Researcher: How does an antibody cover exposed leucines while satisfying the charged side chains around them? That is the problem at this site on adenosylmethionine decarboxylase from Actinomycetes.

The target is: MIHAVYDMTGCDLATLSGEQLMAAMRDTALLLGCTIRTQLIEPFQPHGATCVLVLAESHILVSTWPESGLAHLDVFTCRADVDPDEAIGPLLAALGGQVRNAQRVPRLAPE

The starting Fv is: VH: QITLKESGPTLVKPTQTLTLTCTVSGFSLKNQLIHWIRQPPGKALEWLGVIWGSTSRTYNAAFMSRLTITKDNSKNQVVLTMNNMDPVDTATYYCARIQLALGYFAYWGQGTLVTVSS VL: DIQMTQSPSSLSASVGDRVTITCKASQDVLDILAWYQQKPGKAPKLLIYDASKRQTGVPDRFSGSGYGTDFTFTISSLQPEDIATYFCQQIVNPPLTFGQGTKLEIK

Here is the predicted structure of the unmutated complex.
């Protein structure tokens, strides 16, 4: 199992709604070949949100700070054969900006 | 104006390889998911797969052993290749894309009927 | 695979009638469900997304409701131009799957 995390800066977040972001997250789930179980948009005050897409045995999570142009991406996938760097393409396109930091953490799979 | 158009052969013999091209205009393929969907005569639509970029793709497991989808952003083209065609593969083949901000198929090509017969 | 089963398979109604079509998913699809209209020889047209939201330009006589596995599509007052086949679709789990369709005819 792969847990990939990304910091994005310079994002164009002023006009991006939580619903638009969730649609891009669902596209990434499709590219990962994952089943969607639950979705949640939790707004921050005064701006930004945390969006959570719960997948079968995995998840995608995005938090945004529009005034900083910052987004944190968290992609946890049961598919070791799919490259999360490519699967997040729809998210990167929706957020704009660029990846500043990226890290992958291999996780133990359940038996 | 956003358009998608399927092109390729309309008649294929059993066991041959089908190659269809989806040519797009009015948007850049670089930042779009393109799906292939088919409809056998009088039957439900069947999703074949999706491509993003040059390497990110997901196929319907029922077809994945004989299906390849490729994308050439400079030519505004997405290509479907399906090996070992059979008469049951007779269908109208569509390419489609989502509407940004929705995630559902708002844009479809006109479709091309492919008949597989000896 | 998630099966999408529509009812009825065909329907005949008069102009002005209320028409109801149902879609059952074999597994929970939340509200991530669409309805399409397909006229003969044409590609599908998106009408309803996220179970209940109308696509831009779609008349308000078209509506949808439901969550989970049971969904309803309604035409409140049937018009002659509404002759078509109607399909539901889920995008929760690949392969993406469609209902078998409901053919709607005018009496």
């Amino acid at each position: 199992m792969i847990h990939a995390v990304y910091d994005m800066t310079g994002c164009d977040l002023a006009t991006l709604s939580g619903e638009q972001l969730m649609a891009a997250m669902r596209d990434t789930a499709l590219l990962l070949g994952c089943t969607i179980r639950t979705q949640l948009i939790e707004p921050f005050q005064p701006h930004g949100a945390t969006c959570v897409l719960v997948l079968a045995e995995s998840h995608i999570l995005v938090s945004t700070w529009p005034e900083s142009g910052l987004a944190h991406l968290d992609v946890f996938t049961c598919r070791a054969d799919v490259d999360p760097d490519e699967a997040i393409g729809p998210l990167l396109a929706a957020l704009g900006g660029q990846v500043r930091n990226a890290q992958r953490v291999p996780r133990l799979a359940p038996e | 104006q956003i358009t998608l158009k399927e092109s390729g052969p309309t008649l294929v013999k059993p066991t041959q390889t089908l190659t269809l091209t989806c040519t797009v205009s009015g948007f850049s393929l670089k930042n779009q998911l393109i799906h292939w969907i088919r409809q056998p005569p009088g039957k439900a639509l069947e999703w074949l797969g999706v491509i993003w970029g040059s390497t990110s793709r997901t196929y319907n497991a029922a077809f994945m052993s004989r299906l390849t989808i490729t994308k050439d952003n400079s030519k505004n083209q997405v290509v479907l290749t399906m090996n070992n065609m059979d008469p049951v593969d007779t269908a109208t083949y569509y390419c489609a894309r989502i509407q940004l901000a929705l995630g559902y198929f708002a844009y479809w090509g006109q479709g091309t009927l492919v008949t597989v017969s000896s | 695979d998630i099966q999408m089963t529509q009812s009825p398979s065909s329907l005949s109604a008069s102009v002005g009638d209320r028409v109801t079509i149902t879609c059952k998913a074999s597994q929970d699809v939340l509200d991530i469900l669409a309805w399409y209209q397909q006229k003969p020889g044409k590609a599908p047209k998106l009408l309803i997304y996220d179970a209940s939201k109308r696509q831009t330009g779609v008349p308000d006589r078209f509506s949808g409701s439901g969550y989970g596995t049971d969904f309803t599509f309604t035409i409140s007052s049937l018009q002659p131009e509404d002759i078509a086949t109607y399909f539901c679709q889920q995008i929760v789990n690949p392969p993406l799957t469609f209902g078998q369709g409901t053919k709607l005819e005018i009496k």

Modeller: The structures and outcomes here are computed predictions, plausible but untested by experiment. Numbering runs sequentially along each chain. Both antibody chains gather around the target helix carrying Arg26, Asp27, Leu30 and Leu31. The heavy chain also reaches target Glu86, while the light chain extends along target Thr35 to Gln39.

Researcher: What does proline in place of heavy-chain Ser54 do?

Modeller: It is predicted to improve binding, and this variant becomes the current lead. The CDR-H2 serine has no stable target contact. Proline only grazes target Glu86, but neighbouring heavy-chain Thr55 gains a backbone hydrogen bond to that glutamate. Proline's restricted backbone may hold the loop in a suitable shape.

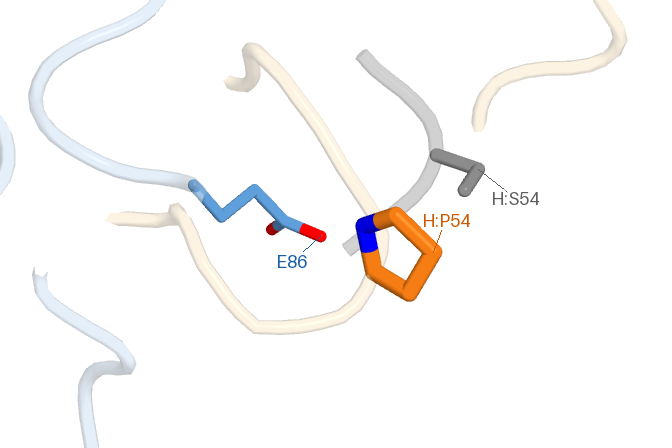
Proline (orange) in place of heavy-chain Ser54 (gray), with target Glu86 (blue). These views use one predicted model apiece and draw its polar contacts as dashes; the text follows the consensus of the predictions, so the two can differ.

Researcher: And glutamate in place of heavy-chain Asn31?

Modeller: Predicted binding is about the same, so the lead stands. This CDR-H1 asparagine just brushes target Ala93, and glutamate finds no lasting partner for its charge.

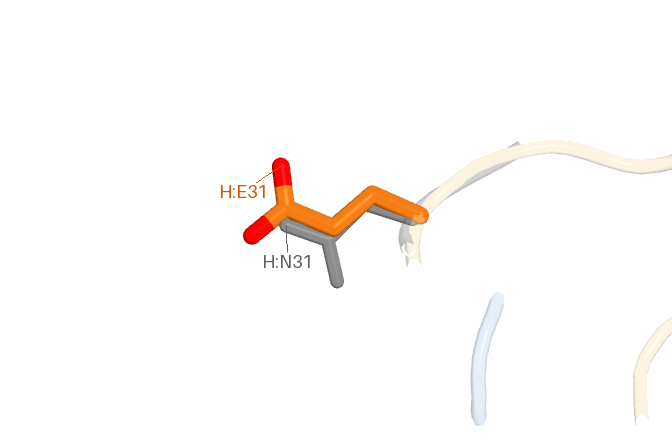
Glutamate in place of heavy-chain Asn31, with no target residue near enough to draw.

Researcher: What about leucine in place of heavy-chain Ile98, with tyrosine in place of light-chain Val92?

Modeller: The pair underperforms in silico and is dropped. Either CDR-H3 residue only skims target Asp27. In CDR-L3, tyrosine lies against target Arg26 and Ile36 but loses valine's backbone-to-backbone hydrogen bond with Ile36. Despite new contacts elsewhere, light-chain Asp50 loses its salt bridge to target Arg26, and light-chain Ile32 its packing against target Ile36 and Gln39. The bulky ring may disturb this region, though neither substitution is tested alone.

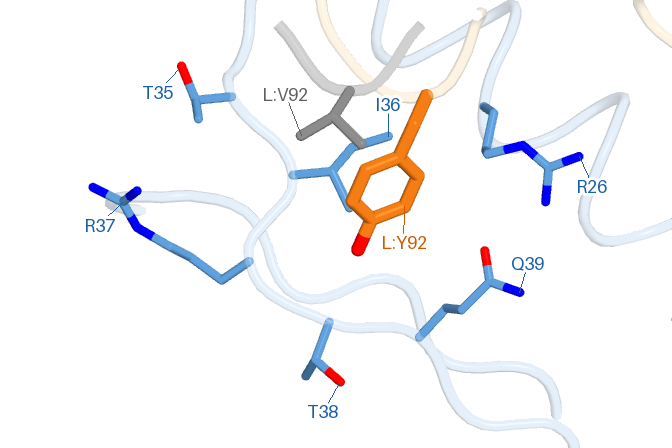
Tyrosine in place of light-chain Val92, with target Arg26 and Thr35 through Gln39.

Researcher: How does aspartate in place of light-chain Val92 fare?

Modeller: Predicted affinity is lower than the current lead's, so valine stays. Aspartate keeps both the backbone bond and the packing with target Ile36, so lost contacts do not explain it. Placing a charge against that hydrophobic side chain may be costly.

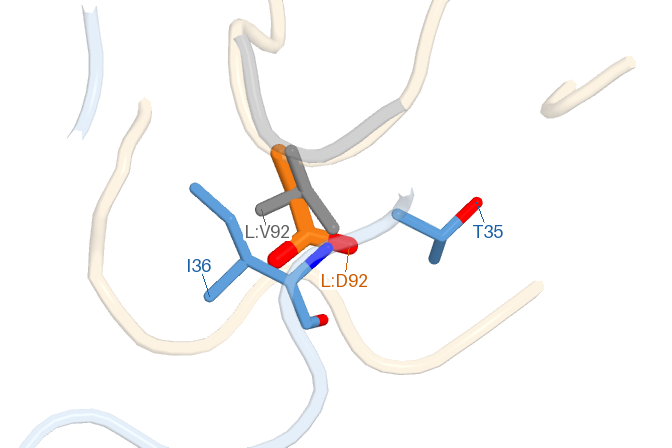
Aspartate in place of light-chain Val92, with target Thr35 and Ile36.

Researcher: And isoleucine in place of heavy-chain Arg57?

Modeller: It performs much like the lead in silico and is not kept. The CDR-H2 arginine has only glancing contact with target Leu31 and Arg79, and isoleucine retains the latter. Heavy-chain Leu100 gains contact with target Ala93, without evident benefit.

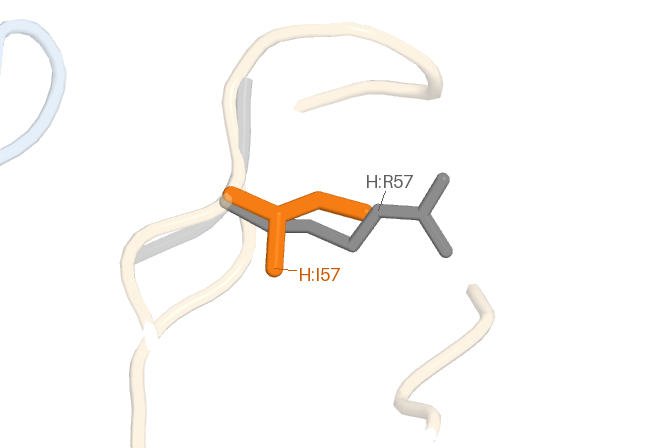
Isoleucine in place of heavy-chain Arg57, with no target residue close enough to show.

Researcher: What happens with glutamate in place of light-chain Asp31?

Modeller: Predicted affinity hardly moves, and aspartate remains. Both carboxylates hydrogen-bond from CDR-L1 to target Gln39, so the extra length seems to add nothing.

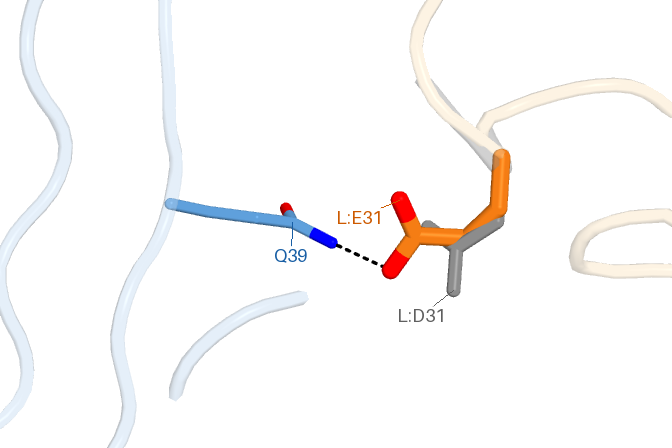
Glutamate in place of light-chain Asp31, with target Gln39.

Researcher: And tyrosine in place of heavy-chain Leu33?

Modeller: Predicted binding is far weaker, so leucine stays. From CDR-H1, leucine rests against target Asp27, Leu31 and Pro90. Tyrosine adds a hydrogen bond to Asp27, but both it and heavy-chain Ser56 lose their packing against target Leu31, although heavy-chain Val50 gains some. The new bond apparently cannot compensate for a disturbed hydrophobic fit.

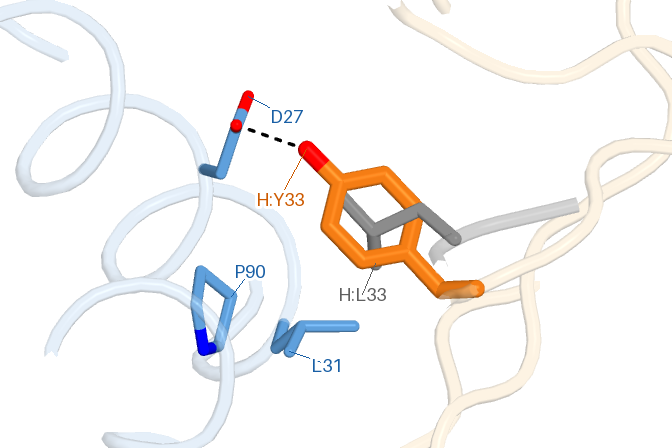
Tyrosine in place of heavy-chain Leu33, with target Asp27, Leu31 and Pro90.

Researcher: What about leucine in place of heavy-chain Gly53, with isoleucine in place of heavy-chain Leu102?

Modeller: Together they are predicted to impair binding, and neither is kept. In CDR-H3, isoleucine trades faint contacts with target Ala23 and Arg26 for a backbone hydrogen bond to Arg26. In CDR-H2, leucine loses glycine's slight contact with target Glu86. The backbones of heavy-chain Thr55 and Ser56 stop bonding to that glutamate, and Ser56 leaves target Leu31, though it gains a bond to Glu86's backbone. Replacing glycine may distort the loop, but the two effects cannot be separated.

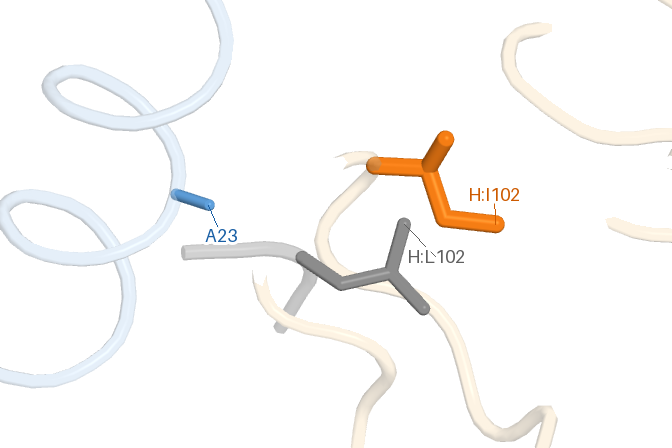
Isoleucine in place of heavy-chain Leu102, with target Ala23.

Researcher: And threonine in place of heavy-chain Leu102?

Modeller: Predicted binding is essentially unchanged, so the lead holds. Threonine still skims target Arg26, while contact with target Gln20 passes from heavy-chain Ala101 to Leu100. A large hydrophobic side chain seems unnecessary here.

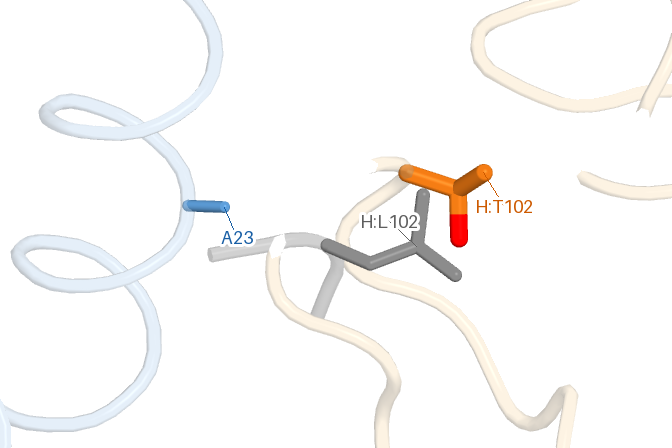
Threonine in place of heavy-chain Leu102, with target Ala23.

Researcher: What does glutamine in place of heavy-chain Ala101 do?

Modeller: It roughly matches the lead in silico and is set aside. The CDR-H3 alanine meets target Gln20, and glutamine also reaches target Leu16. Extra reach alone appears insufficient.

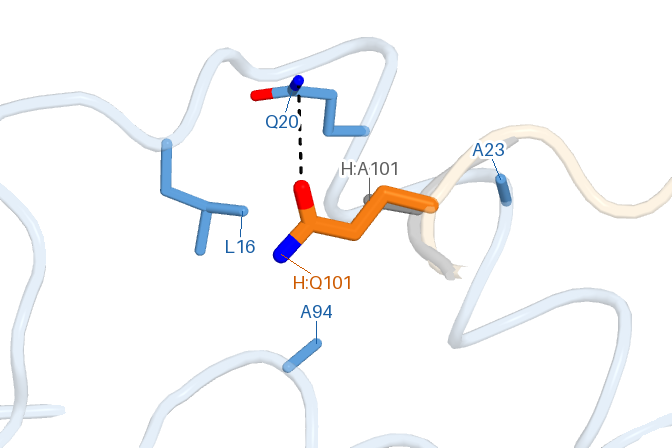
Glutamine in place of heavy-chain Ala101, with target Leu16, Gln20, Ala23 and Ala94.

Researcher: And tyrosine in place of heavy-chain Val50?

Modeller: Predicted affinity is far lower, and valine stays. This CDR-H2 valine sits against target Leu30, as do heavy-chain Trp47 and light-chain Pro94 and Leu96. The variant cannot be placed reliably on the target, so crowding by the ring is only a plausible guess.

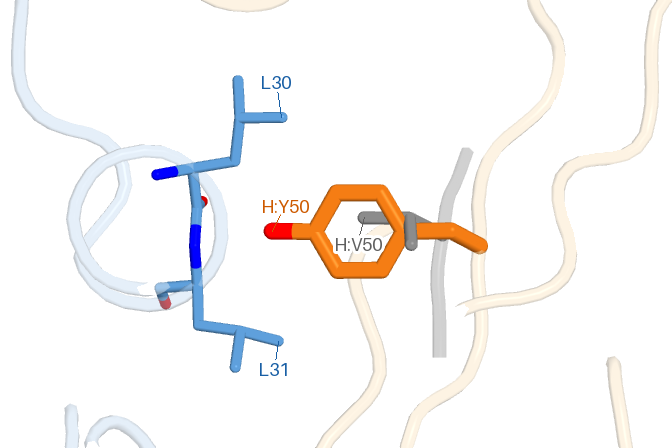
Tyrosine in place of heavy-chain Val50, with target Leu30 and Leu31.

Researcher: What about phenylalanine in place of heavy-chain Ala101, with alanine in place of light-chain Val92?

Modeller: Predicted binding stays about level, so neither carries forward. Phenylalanine adds target Leu16 and Ala94 to the Gln20 contact. The light-chain alanine keeps the backbone bond to target Ile36 but loses the packing. A gain may offset a loss, or both may matter little.

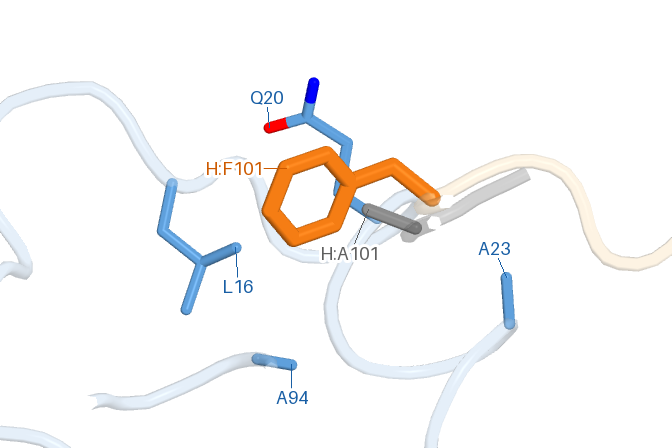
Phenylalanine in place of heavy-chain Ala101, with target Leu16, Gln20, Ala23 and Ala94.

Researcher: And alanine in place of heavy-chain Ser56, with leucine in place of heavy-chain Ala101?

Modeller: This variant outperforms the current lead in silico and replaces it. Alanine gives up serine's side-chain hydrogen bond to target Glu86, but keeps the backbone bond and still nestles against target Leu31 and Glu86. Leucine reaches beyond target Gln20 to the nonpolar Leu16 and Ala94, and heavy-chain Thr55 gains a bond to the backbone of target Asp83. Burying more nonpolar surface may help, but neither substitution can be credited alone.

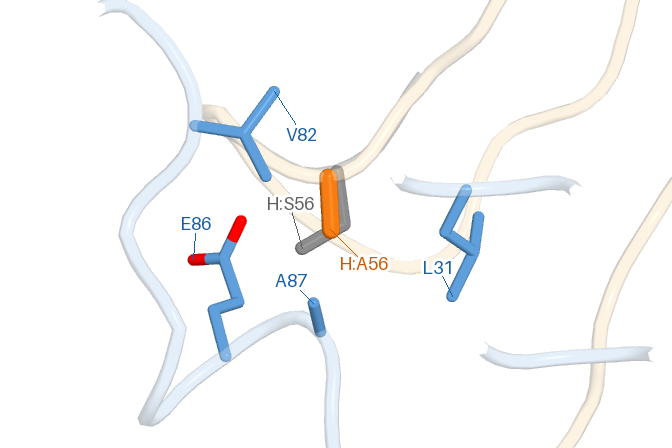
Alanine in place of heavy-chain Ser56, with target Leu31, Val82, Glu86 and Ala87.

Researcher: How does histidine in place of light-chain Pro94 fare?

Modeller: Predicted binding is weaker than the new lead's, so proline remains. The CDR-L3 proline covers target Leu30 and Gly33. Histidine stays against Gly33 and hydrogen-bonds to its backbone, but loses Leu30, probably the more valuable contact.

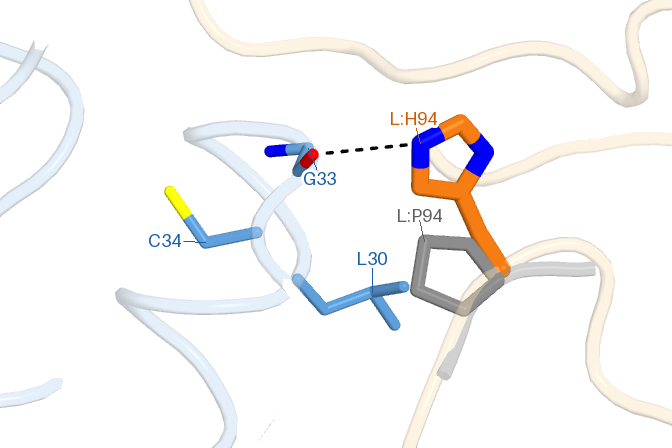
Histidine in place of light-chain Pro94, with target Leu30, Gly33 and Cys34.

Researcher: And lysine in place of heavy-chain Asn31?

Modeller: There is no appreciable change in predicted affinity, and the lead stands. Neither residue holds a target contact, which may explain why either charge is tolerated here.

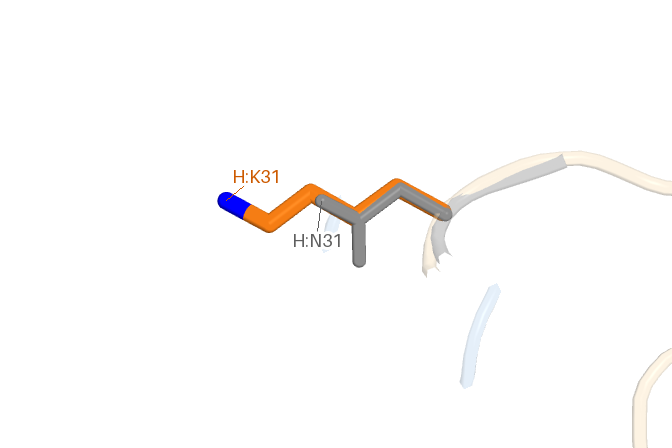
Lysine in place of heavy-chain Asn31, with no target residue near enough to draw.

Researcher: Which design is best overall?

Modeller: The one with heavy-chain Pro54, Ala56 and Leu101, whose predicted binding is far stronger than the starting design's, with a confidently modelled interface.

Its sequence is: VH: QITLKESGPTLVKPTQTLTLTCTVSGFSLKNQLIHWIRQPPGKALEWLGVIWGPTARTYNAAFMSRLTITKDNSKNQVVLTMNNMDPVDTATYYCARIQLLLGYFAYWGQGTLVTVSS VL: DIQMTQSPSSLSASVGDRVTITCKASQDVLDILAWYQQKPGKAPKLLIYDASKRQTGVPDRFSGSGYGTDFTFTISSLQPEDIATYFCQQIVNPPLTFGQGTKLEIK

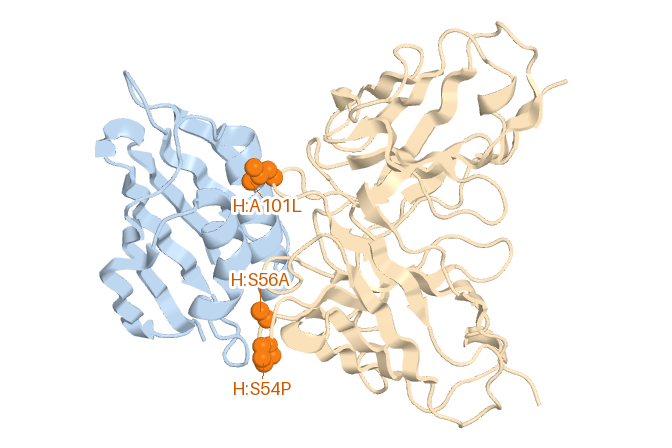
The final complex, with the target pale blue, the binder pale orange and the substituted side chains as orange spheres.

Researcher: What does this target want from a binder?

Modeller: The predictions favor a close nonpolar fit around target Leu30 and Leu31, supplied by heavy-chain Leu33, Trp47, Val50 and Trp52 and light-chain Pro94 and Leu96. They favor heavy-chain Pro54 in a loop that offers backbone hydrogen bonds to target Glu86, and small Ala56 combined with hydrophobic Leu101. In the light chain, they favor keeping compact, nonpolar Val92 against target Ile36 and acidic Asp50 beside target Arg26.

They disfavor tyrosine at heavy-chain positions 33 and 50, a negative charge at light-chain position 92, and giving up packing against the central leucines for a new hydrogen bond.